The binder covers a surface made mostly of two loops on its target, a bacterial plasmid stabilization system protein. One loop mixes prolines, hydrophobic side chains and charged residues, and the other is the C-terminal tail. Nearby strands and a helix complete the site.

Target sequence: MPHVIVTAGAAEGLERCRQFLATKAPEAARRAGQAIERQLRLLETAPDIGRPFPEMPELRELVIAFGDSGYVALYRHEPTADAVYVLAFRHQKEAGY

Starting antibody Fv: VH: EVQLVQSGAEVKKPGESLKISCKGSGYRFAGYGIAWVRQMPGKGLEWMGMILLVISDTRYSPSFQGQVTISADKSITTAYLQWSSLKASDTAMYYCARLSNSRGSRLDYWGQGTLVTVSS VL: DIVMTQTPLSSPVTLGQPASISCRSSQSLVDSDGENGLSWLQQRPGQPPRLLIYKASNRFSGVPDRFSGSGAGTDFTLKISRVEAEDVGVYYCMQGIRLRRTFGGGTKVEIK

Backbone model:
């Protein structure tokens, strides 16, 4: 079972997304955090569940549905290290990580 | 507002080195990519390559592989294009553009361009 | 490489009349999400390119609604409903579905 490691870049994206939603709907932010945690935990058992990143197919994107939209986590499965590195995180409507 | 500001025009001789810059502002620089595009005098646009800052990965068009170096310094939100030995055929306008990381990636904001003139 | 072919090479237009620019790709530009990875860029004389249209038909922020994009797959069109003096310049299509981007050869729009 690979360890899921949240890098600094992903942690920054997670906090950015949490803060944006929390200013508008604090309870929704809590529910989004729980949904995100559940979905990232799936990478422990299904590390290849994410869709390949088009430009760099060694990277994958985990799409996380929430409400009418969702979030995207950019990650890399490293089988030799028995790890999944979550590299970046964004809301699906953002143009960049 | 999103801005990409490039370094000023350069006049160089063949064989000299050069490093030009592209400074991004008004957005989270590390979350995007920067592409470099060449436009030779009177010609169209040519993709040179890019850097995806979120993972610090650089990719080049085959025509430019080994001819230039693309790099960045996230701490000053600046990307670079560099030659170790310029040729007269490098005379062109060089643009940087912001590359979105969404599917169907696009070059949404462009720098003003840097004119490089290489002549003996 | 995906070859992008634009027609016409030059489009002289009477002020206030429509202009239509065609772009054809050597391969389908439909991505895994079903979206067309086709952009249109405008380069006014002496200026950098700017993004007009992305995903074949979406206007980028600040682009007037007289610009519209259409098409899918390998066949795309940019239309300017009523050409204004500020629309003079060169228009490029670009595919964004491959890591290495490729551009059309450009279409010069000018007032006759």
């Amino acid at each position: 079972m690979p360890h899921v490691i949240v890098t600094a870049g992903a942690a920054e994206g997670l906090e950015r997304c949490r803060q944006f939603l929390a200013t508008k709907a604090p309870e929704a932010a809590r529910r989004a955090g729980q949904a995100i945690e559940r979905q990232l935990r799936l990478l422990e058992t299904a590390p290849d569940i994410g869709r390949p990143f088009p430009e760099m197919p060694e990277l994958r994107e985990l799409v996380i549905a929430f409400g009418d939209s969702g979030y995207v986590a950019l990650y890399r499965h490293e089988p030799t290290a028995d790890a999944v590195y979550v590299l970046a995180f964004r809301h699906q409507k953002e143009a960049g990580y | 507002e999103v801005q990409l500001v490039q370094s000023g025009a350069e006049v160089k001789k063949p064989g000299e080195s050069l490093k030009i810059s592209c400074k991004g502002s008004g957005y989270r620089f590390a979350g995007y990519g920067i592409a470099w595009v060449r436009q030779m005098p009177g010609k169209g646009l040519e993709w040179m390559g890019m850097i995806l800052l979120v993972i610090s990965d650089t990719r080049y068009s085959p025509s430019f592989q080994g001819q230039v170096t693309i790099s960045a310094d996230k701490s000053i939100t600046t990307a670079y294009l560099q030659w170790s030995s310029l040729k007269a055929s490098d005379t062109a306008m060089y643009y940087c553009a912001r590359l979105s990381n969404s599917r169907g990636s696009r070059l949404d904001y462009w720098g003003q361009g840097t004119l490089v003139t290489v002549s003996s | 490489d995906i070859v992008m072919t634009q027609t016409p090479l030059s489009s002289p237009v009477t002020l206030g009349q429509p202009a239509s620019i065609s772009c054809r790709s050597s391969q389908s530009l439909v991505d895994s999400d079903g979206e067309n990875g086709l952009s249109w860029l405008q380069q006014r004389p002496g200026q950098p390119p700017r993004l007009l249209i992305y995903k074949a038909s979406n206007r980028f922020s600040g682009v007037p609604d007289r610009f519209s994009g259409s098409g899918a797959g390998t066949d795309f069109t940019l239309k300017i409903s009523r050409v204004e003096a500020e629309d003079v310049g060169v228009y490029y299509c670009m595919q964004g579905i491959r890591l290495r981007r490729t551009f059309g050869g450009g279409t010069k729009v000018e007032i006759k």

Every structure and binding effect described here is computed, and none has been measured. Binder residues carry H: for the heavy chain or L: for the light chain, and target residues have no prefix. Numbering runs sequentially along each chain and follows no antibody scheme. Each variant is made from, and compared with, the parent sequence, meaning the best design up to that point.

Q: Could you check whether L:I97F gives the target a stronger predicted partner than the parent sequence?

A: No, a roughly equivalent one. Neither isoleucine nor the larger phenylalanine keeps a steady hold on the target from this CDR-L3 position, so the ring appears to add nothing here. The mutation is not kept.

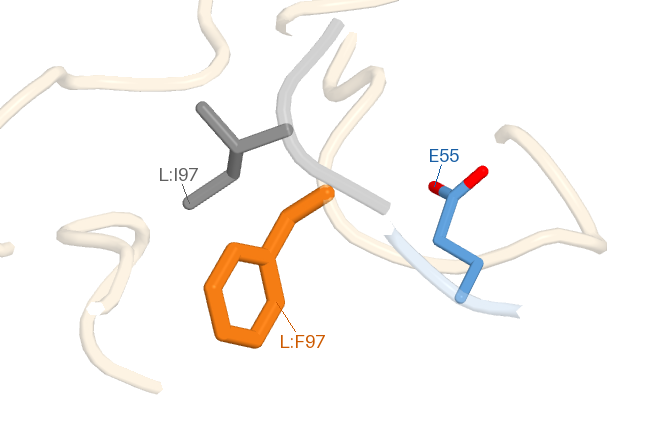
L:I97F is shown with target Glu55, with the old side chain in gray, the new one in orange and the target in blue. Dashes in these pictures mark polar contacts in a single prediction; the text counts only contacts that most of the models share.

Q: Is predicted binding increased, decreased or unchanged by H:N101L?

A: Increased. In CDR-H3, H:Asn101 lies against Tyr97 and shares a backbone hydrogen bond with Ala95. Leucine preserves both and also reaches Phe53, which suggests that a nonpolar side chain suits these aromatic surroundings better than an amide. Next door, H:Ser100 gains a hydrogen bond to the Ala95 backbone, and H:Ser102 settles against the same residue. This variant becomes the parent sequence.

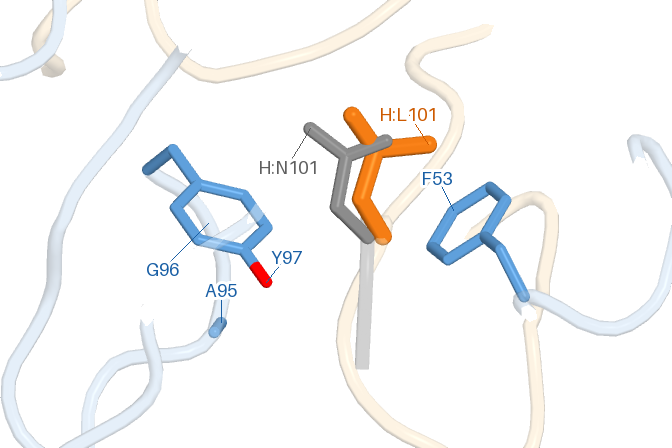
H:N101L is shown with target Phe53, Ala95, Gly96 and Tyr97.

Q: Is modelled binding enhanced by the H:G31M variant?

A: No, diminished. H:Gly31 in CDR-H1 forms a backbone hydrogen bond with Tyr97. Methionine touches Gly9 and Tyr97, but that bond disappears, as do the bond from H:Leu101 to Ala95 and the contacts of H:Asp57 and H:Arg59 with Met56. Although L:Asp31 picks up Pro54, a long side chain in place of glycine seems to disturb the wider fit. Glycine stays.

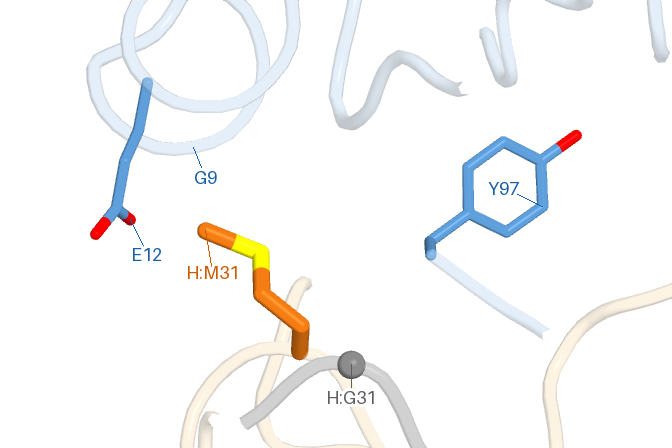
H:G31M is shown with target Gly9, Glu12 and Tyr97.

Q: Is H:R28Y/H:D57F predicted to be affinity-enhancing, affinity-reducing or neutral?

A: Strongly affinity-reducing. H:Arg28 in CDR-H1 hydrogen-bonds to the Tyr97 backbone and rests against Arg16 despite their like charges, while H:Asp57 in CDR-H2 touches Met56. The variant cannot be placed reliably on the target, so its contacts are unknown and neither mutation can be blamed alone. Both are dropped.

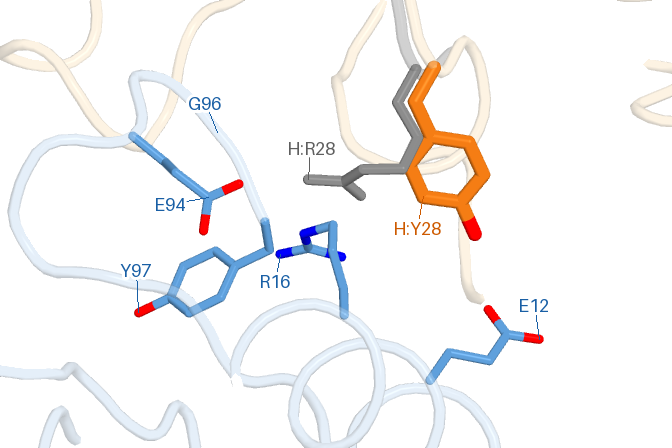
H:R28Y is laid onto the parent sequence's pose, with target Arg16, Glu94 and Tyr97 among the residues drawn.

Q: Could you tell me whether H:R28P/H:L52T improves the computed affinity?

A: No, it drops sharply. Proline cannot offer arginine's side-chain hydrogen bond to Tyr97, and threonine is shorter and more polar than the CDR-H2 leucine that meets Met56. Either could matter, but there is no dependable bound model to inspect. The parent sequence stands.

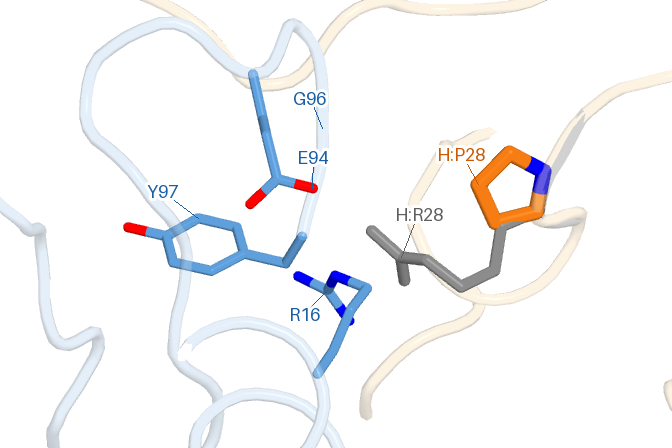
H:R28P is laid onto the parent sequence's pose, with target Arg16, Glu94, Gly96 and Tyr97.

Q: Does H:R28Q give the target a stronger predicted partner than the parent sequence?

A: No, a far weaker one. This mutation alone leaves the binding geometry uncertain, even though glutamine removes the positive charge close to Arg16. Arginine's long reach and its bond to the Tyr97 backbone probably outweigh any repulsion, which would also fit the tyrosine and proline variants. H:Arg28 stays.

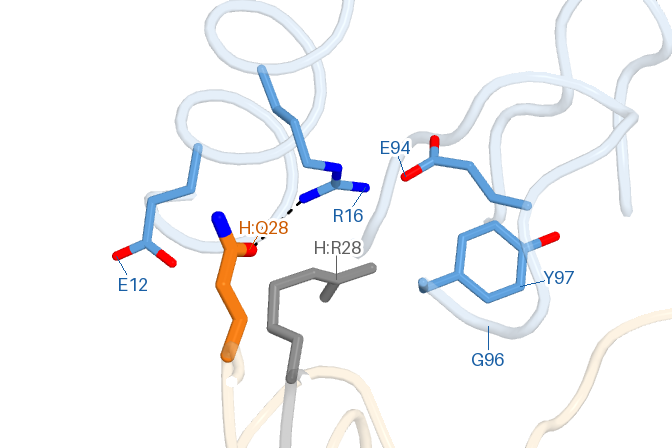
H:R28Q is shown with target Glu12, Arg16, Glu94, Gly96 and Tyr97.

Q: Would you classify modelled binding with L:R101F as increased, decreased or unchanged?

A: Decreased. L:Arg101 in CDR-L3 forms a salt bridge with Glu55, whereas phenylalanine finds no lasting partner. The bridge from L:Asp33 to Arg51 and the backbone bond from H:Leu101 to Ala95 also go. H:Ser105 makes new contacts with Glu55, but these apparently cannot replace an opposite charge. Arginine is retained.

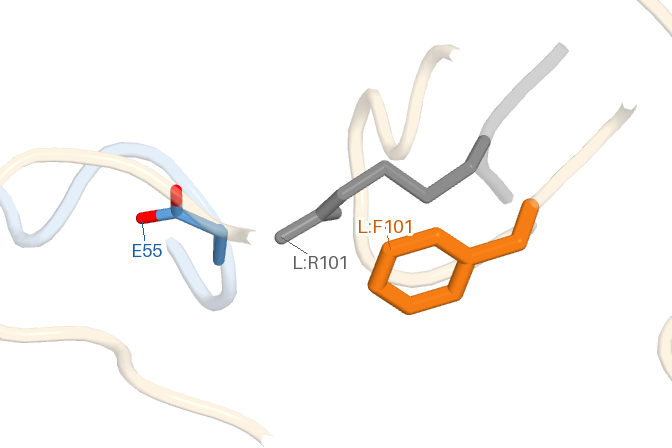
L:R101F is shown with target Glu55.

Q: Is binding expected to be enhanced by L:I97T?

A: No, essentially unaltered. L:Ile97 only grazes Pro54 and Glu55 in this parent sequence, so little seems to be lost when the smaller threonine falls out of contact. Elsewhere H:Ile55 meets Leu59, without evident benefit. The mutation is not carried forward.

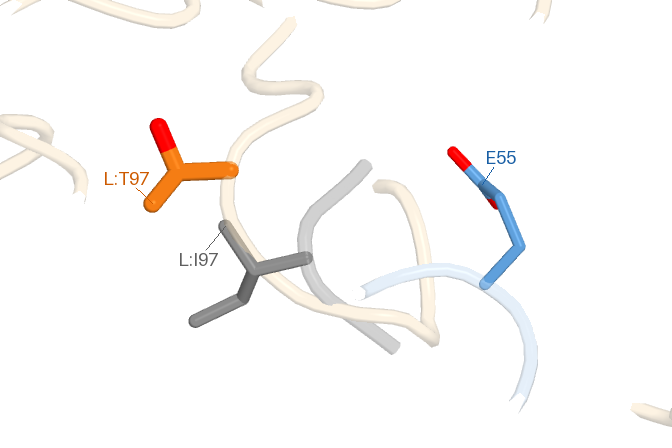
L:I97T is shown with target Glu55.

Q: Do the predictions class H:Y32F/H:S100T as affinity-enhancing, affinity-reducing or neutral?

A: Affinity-enhancing. In CDR-H1, phenylalanine covers Ala95 and Gly96 as tyrosine does, without the hydroxyl. In CDR-H3, threonine trades serine's hydrogen bond to the Ala95 backbone for close packing against that residue. H:Ile55 also gains contact with Leu59. A less polar cradle may suit the small residues of the tail, though the two mutations' shares cannot be separated. Both enter the parent sequence.

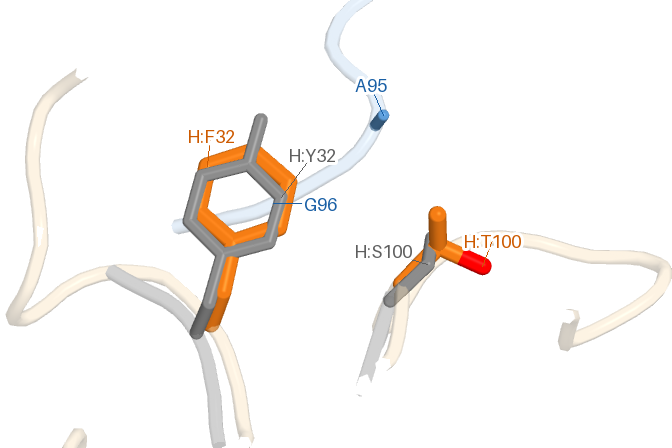
H:Y32F/H:S100T is shown with target Ala95 and Gly96.

Q: Would you tell me whether H:R59F improves the predicted affinity?

A: No, it drops. H:Arg59 in CDR-H2 both lies along Met56 and forms a salt bridge with Glu58. Phenylalanine keeps only the Met56 contact, so the missing charge pair is the likely cost. H:Asp57 also leaves Met56, while H:Ser102 gains a hydrogen bond to the Ala95 backbone. Arginine stays.

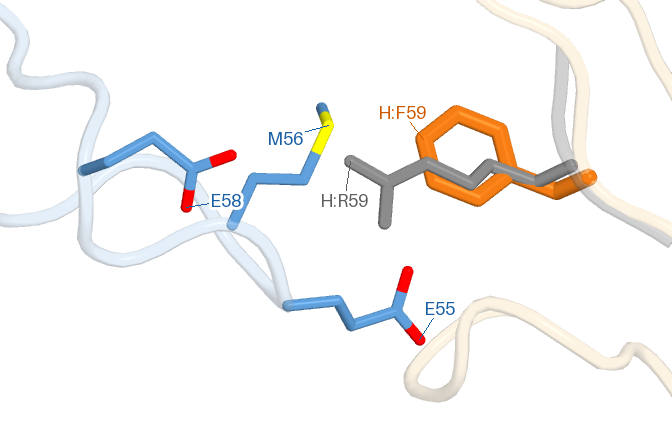
H:R59F is shown with target Glu55, Met56 and Glu58.

Q: Could you check whether H:F32H/L:I97F makes a stronger modelled partner than the parent sequence?

A: No, a weaker one. Histidine keeps the contact that H:Phe32 has with Gly96 but loses Ala95. In the light chain, isoleucine's faint touch on Glu55 gives way to a phenylalanine with no stable contact. The smaller, more polar histidine ring is a plausible cause, but it is not tested alone. Neither mutation is kept.

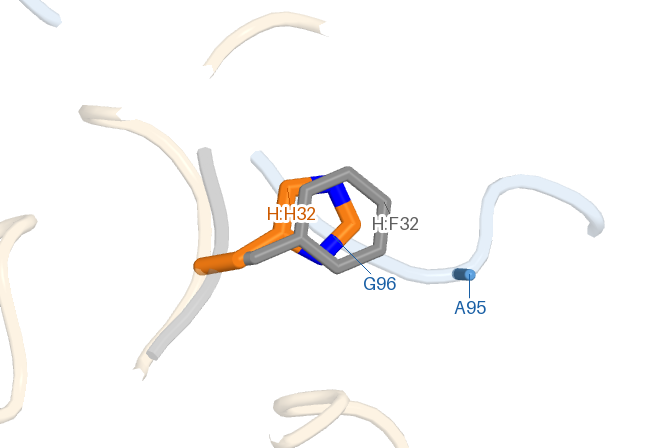
H:F32H is shown with target Ala95 and Gly96.

Q: Is computed binding increased, decreased or unchanged by L:E35Y/L:R100P?

A: Increased. Neither original residue engages the target steadily. Tyrosine in CDR-L1 now lies against Pro54, and aromatic rings often pair well with proline. The new proline in CDR-L3 stays out of contact, though it might shape its loop. The pair comes out ahead even as H:Val54 loses Leu74, H:Asp57 loses Met56 and H:Leu101 loses Phe53. Both mutations join the parent sequence, and neither can claim sole credit.

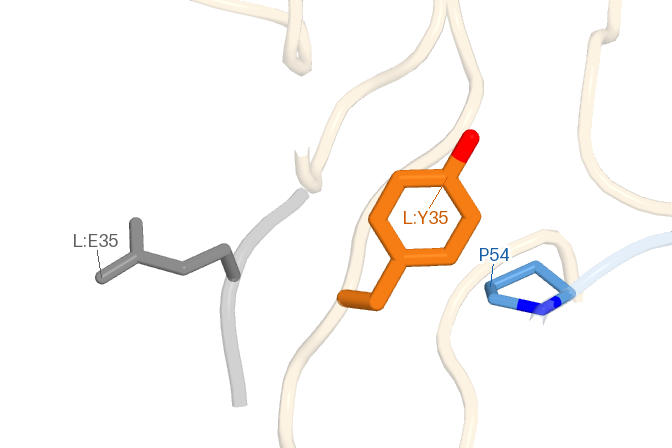
L:E35Y is shown with target Pro54.

Q: Is predicted binding enhanced by the H:G31M/L:G96K variant?

A: No, greatly diminished. Methionine touches Tyr97 and this time preserves the backbone bond, while lysine in CDR-L3 only brushes Glu55, as glycine does. H:Arg28 loses its bond to the Tyr97 backbone and pairs with Glu12, and H:Leu101 regains Phe53. The shift of H:Arg28 or strain from replacing the glycines may contribute, but the contacts do not clearly explain so large a loss. Both glycines stay.

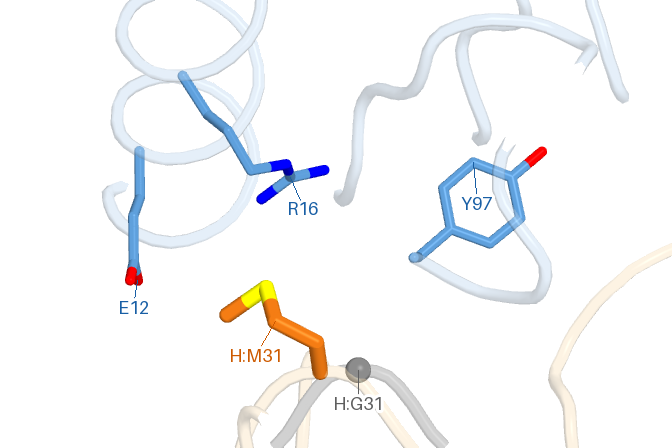
H:G31M is shown with target Glu12, Arg16 and Tyr97.

Q: Is H:R106I modelled as affinity-enhancing, affinity-reducing or neutral?

A: Neutral. This CDR-H3 position has no persistent target contact with either side chain, which probably explains why it tolerates so different a residue. H:Ser102 gains a hydrogen bond to the Ala95 backbone, to no clear effect. The parent sequence is unchanged.

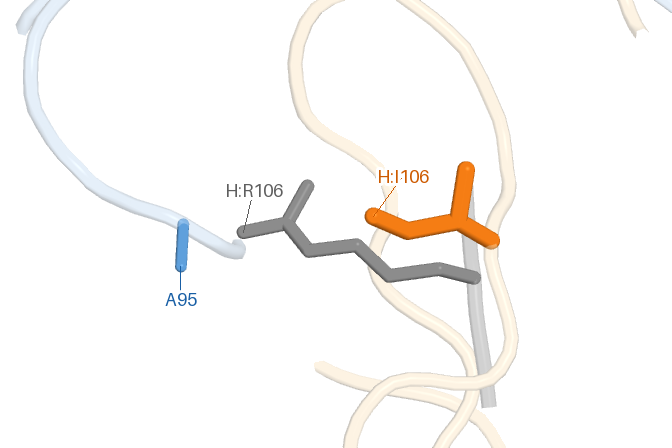
H:R106I is shown with target Ala95.

Q: Could you tell me whether H:F32M/H:R59D improves the expected affinity?

A: No, it drops steeply. Methionine still covers Ala95 and Gly96, but aspartate loses both of arginine's partners, Met56 and Glu58. New contacts from H:Met50 and H:Leu52 to Glu55, and from H:Val54 to Leu74, do not make up the difference. Reversing the charge beside an acidic loop is a likely cost, consistent with H:R59F, although losing the aromatic ring may add to it. Both mutations are dropped.

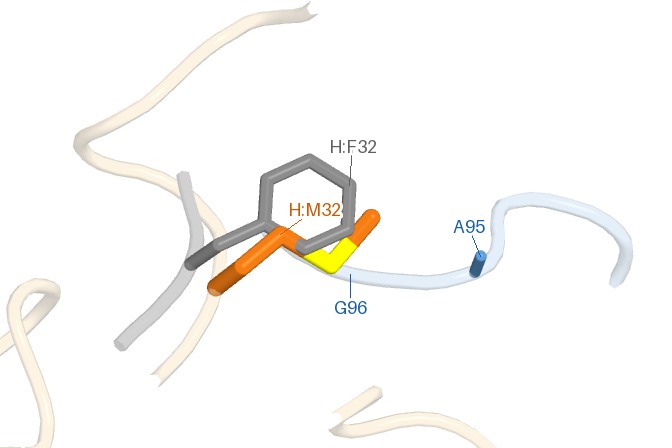
H:F32M is shown with target Ala95 and Gly96.

Q: Does L:I97F give the target a stronger predicted partner than the current parent sequence?

A: Yes, a stronger one. L:Ile97 now shares a backbone hydrogen bond with Glu55, and phenylalanine keeps it while adding contact with Pro54. H:Leu101 exchanges Tyr97 for Phe53 and Leu74. The same mutation is neutral in the starting design, so its value depends on the rest of the binder. Perhaps L:E35Y/L:R100P positions the loop so that the ring can reach the target. This variant becomes the parent sequence.

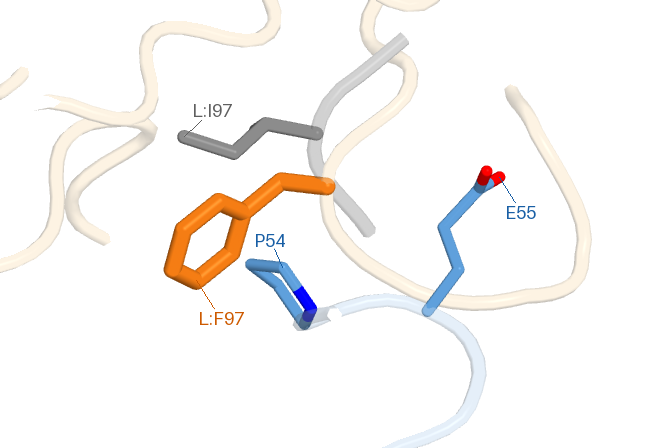
L:I97F is shown with target Pro54 and Glu55.

Q: Would you classify predicted binding with H:L52Y/L:G96P as increased, decreased or unchanged?

A: Decreased. Tyrosine retains leucine's contact with Met56 and adds a hydrogen bond to Glu55, while proline, like glycine, scarcely meets Glu55. These contacts do not account for the result. Tyrosine's bulk or proline's restricted backbone might be responsible, and neither mutation is kept.

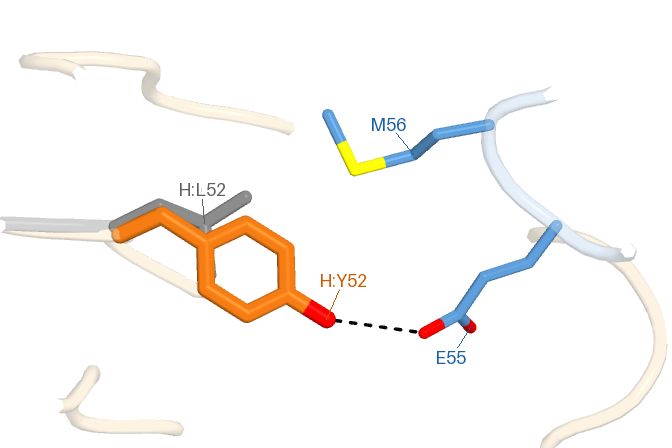
H:L52Y is shown with target Glu55 and Met56.

Q: Is computed binding enhanced by the H:I55L variant?

A: No, diminished. H:Ile55 in CDR-H2 spans Leu59 and Leu87, whereas leucine reaches only Leu87, and H:Leu101 also loses Leu74. Since the two side chains are equal in size, branching appears to decide the fit on this hydrophobic patch. Isoleucine stays.

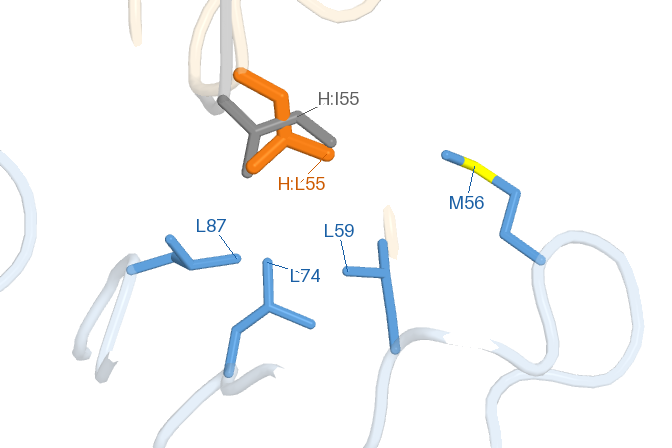
H:I55L is shown with target Met56, Leu59, Leu74 and Leu87.

The best design of the series carries H:Y32F/H:S100T/H:N101L and L:E35Y/L:I97F/L:R100P. It is predicted to bind far better than the starting design, and its interface is modelled with confidence.

Final sequence: VH: EVQLVQSGAEVKKPGESLKISCKGSGYRFAGFGIAWVRQMPGKGLEWMGMILLVISDTRYSPSFQGQVTISADKSITTAYLQWSSLKASDTAMYYCARLTLSRGSRLDYWGQGTLVTVSS VL: DIVMTQTPLSSPVTLGQPASISCRSSQSLVDSDGYNGLSWLQQRPGQPPRLLIYKASNRFSGVPDRFSGSGAGTDFTLKISRVEAEDVGVYYCMQGFRLPRTFGGGTKVEIK

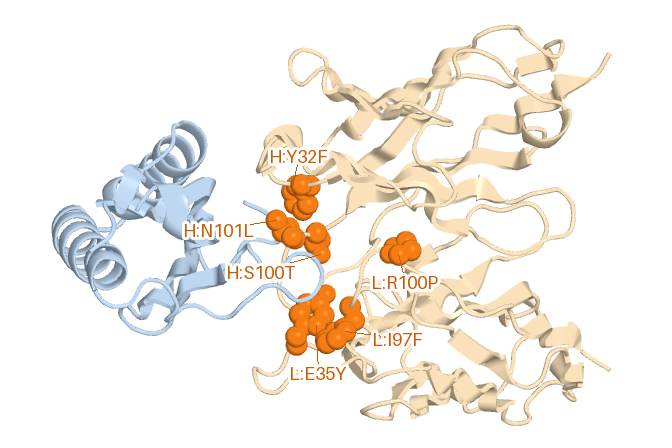
The whole final complex is shown with the target in pale blue, the binder in pale orange and the side chains that differ from the start as orange spheres.

At the target's tail, the predictions favor backbone hydrogen bonds within a close, largely nonpolar fit. H:Arg28 and H:Gly31 hold the Tyr97 backbone, and H:Phe32, favored together with H:Thr100, covers Ala95 and Gly96. The hydrophobic patches suit aliphatic side chains: H:Leu101 against Phe53 and Leu74, H:Ile55 against Leu59 and Leu87, and H:Leu52 against Met56.

Along the other loop, the predictions favor positive charges facing the glutamates, with L:Arg101 at Glu55 and H:Arg59 at Glu58. They also favor aromatic rings at Pro54, supplied by L:Tyr35, introduced alongside L:Pro100, and by L:Phe97, whose benefit depends on its background.

The predictions argue against removing either salt bridge, replacing H:Arg28 merely because a like charge is nearby, putting a bulky residue in place of H:Gly31, or treating leucine as interchangeable with H:Ile55. Variants that replace L:Gly96 also fare worse, though each carries a second mutation.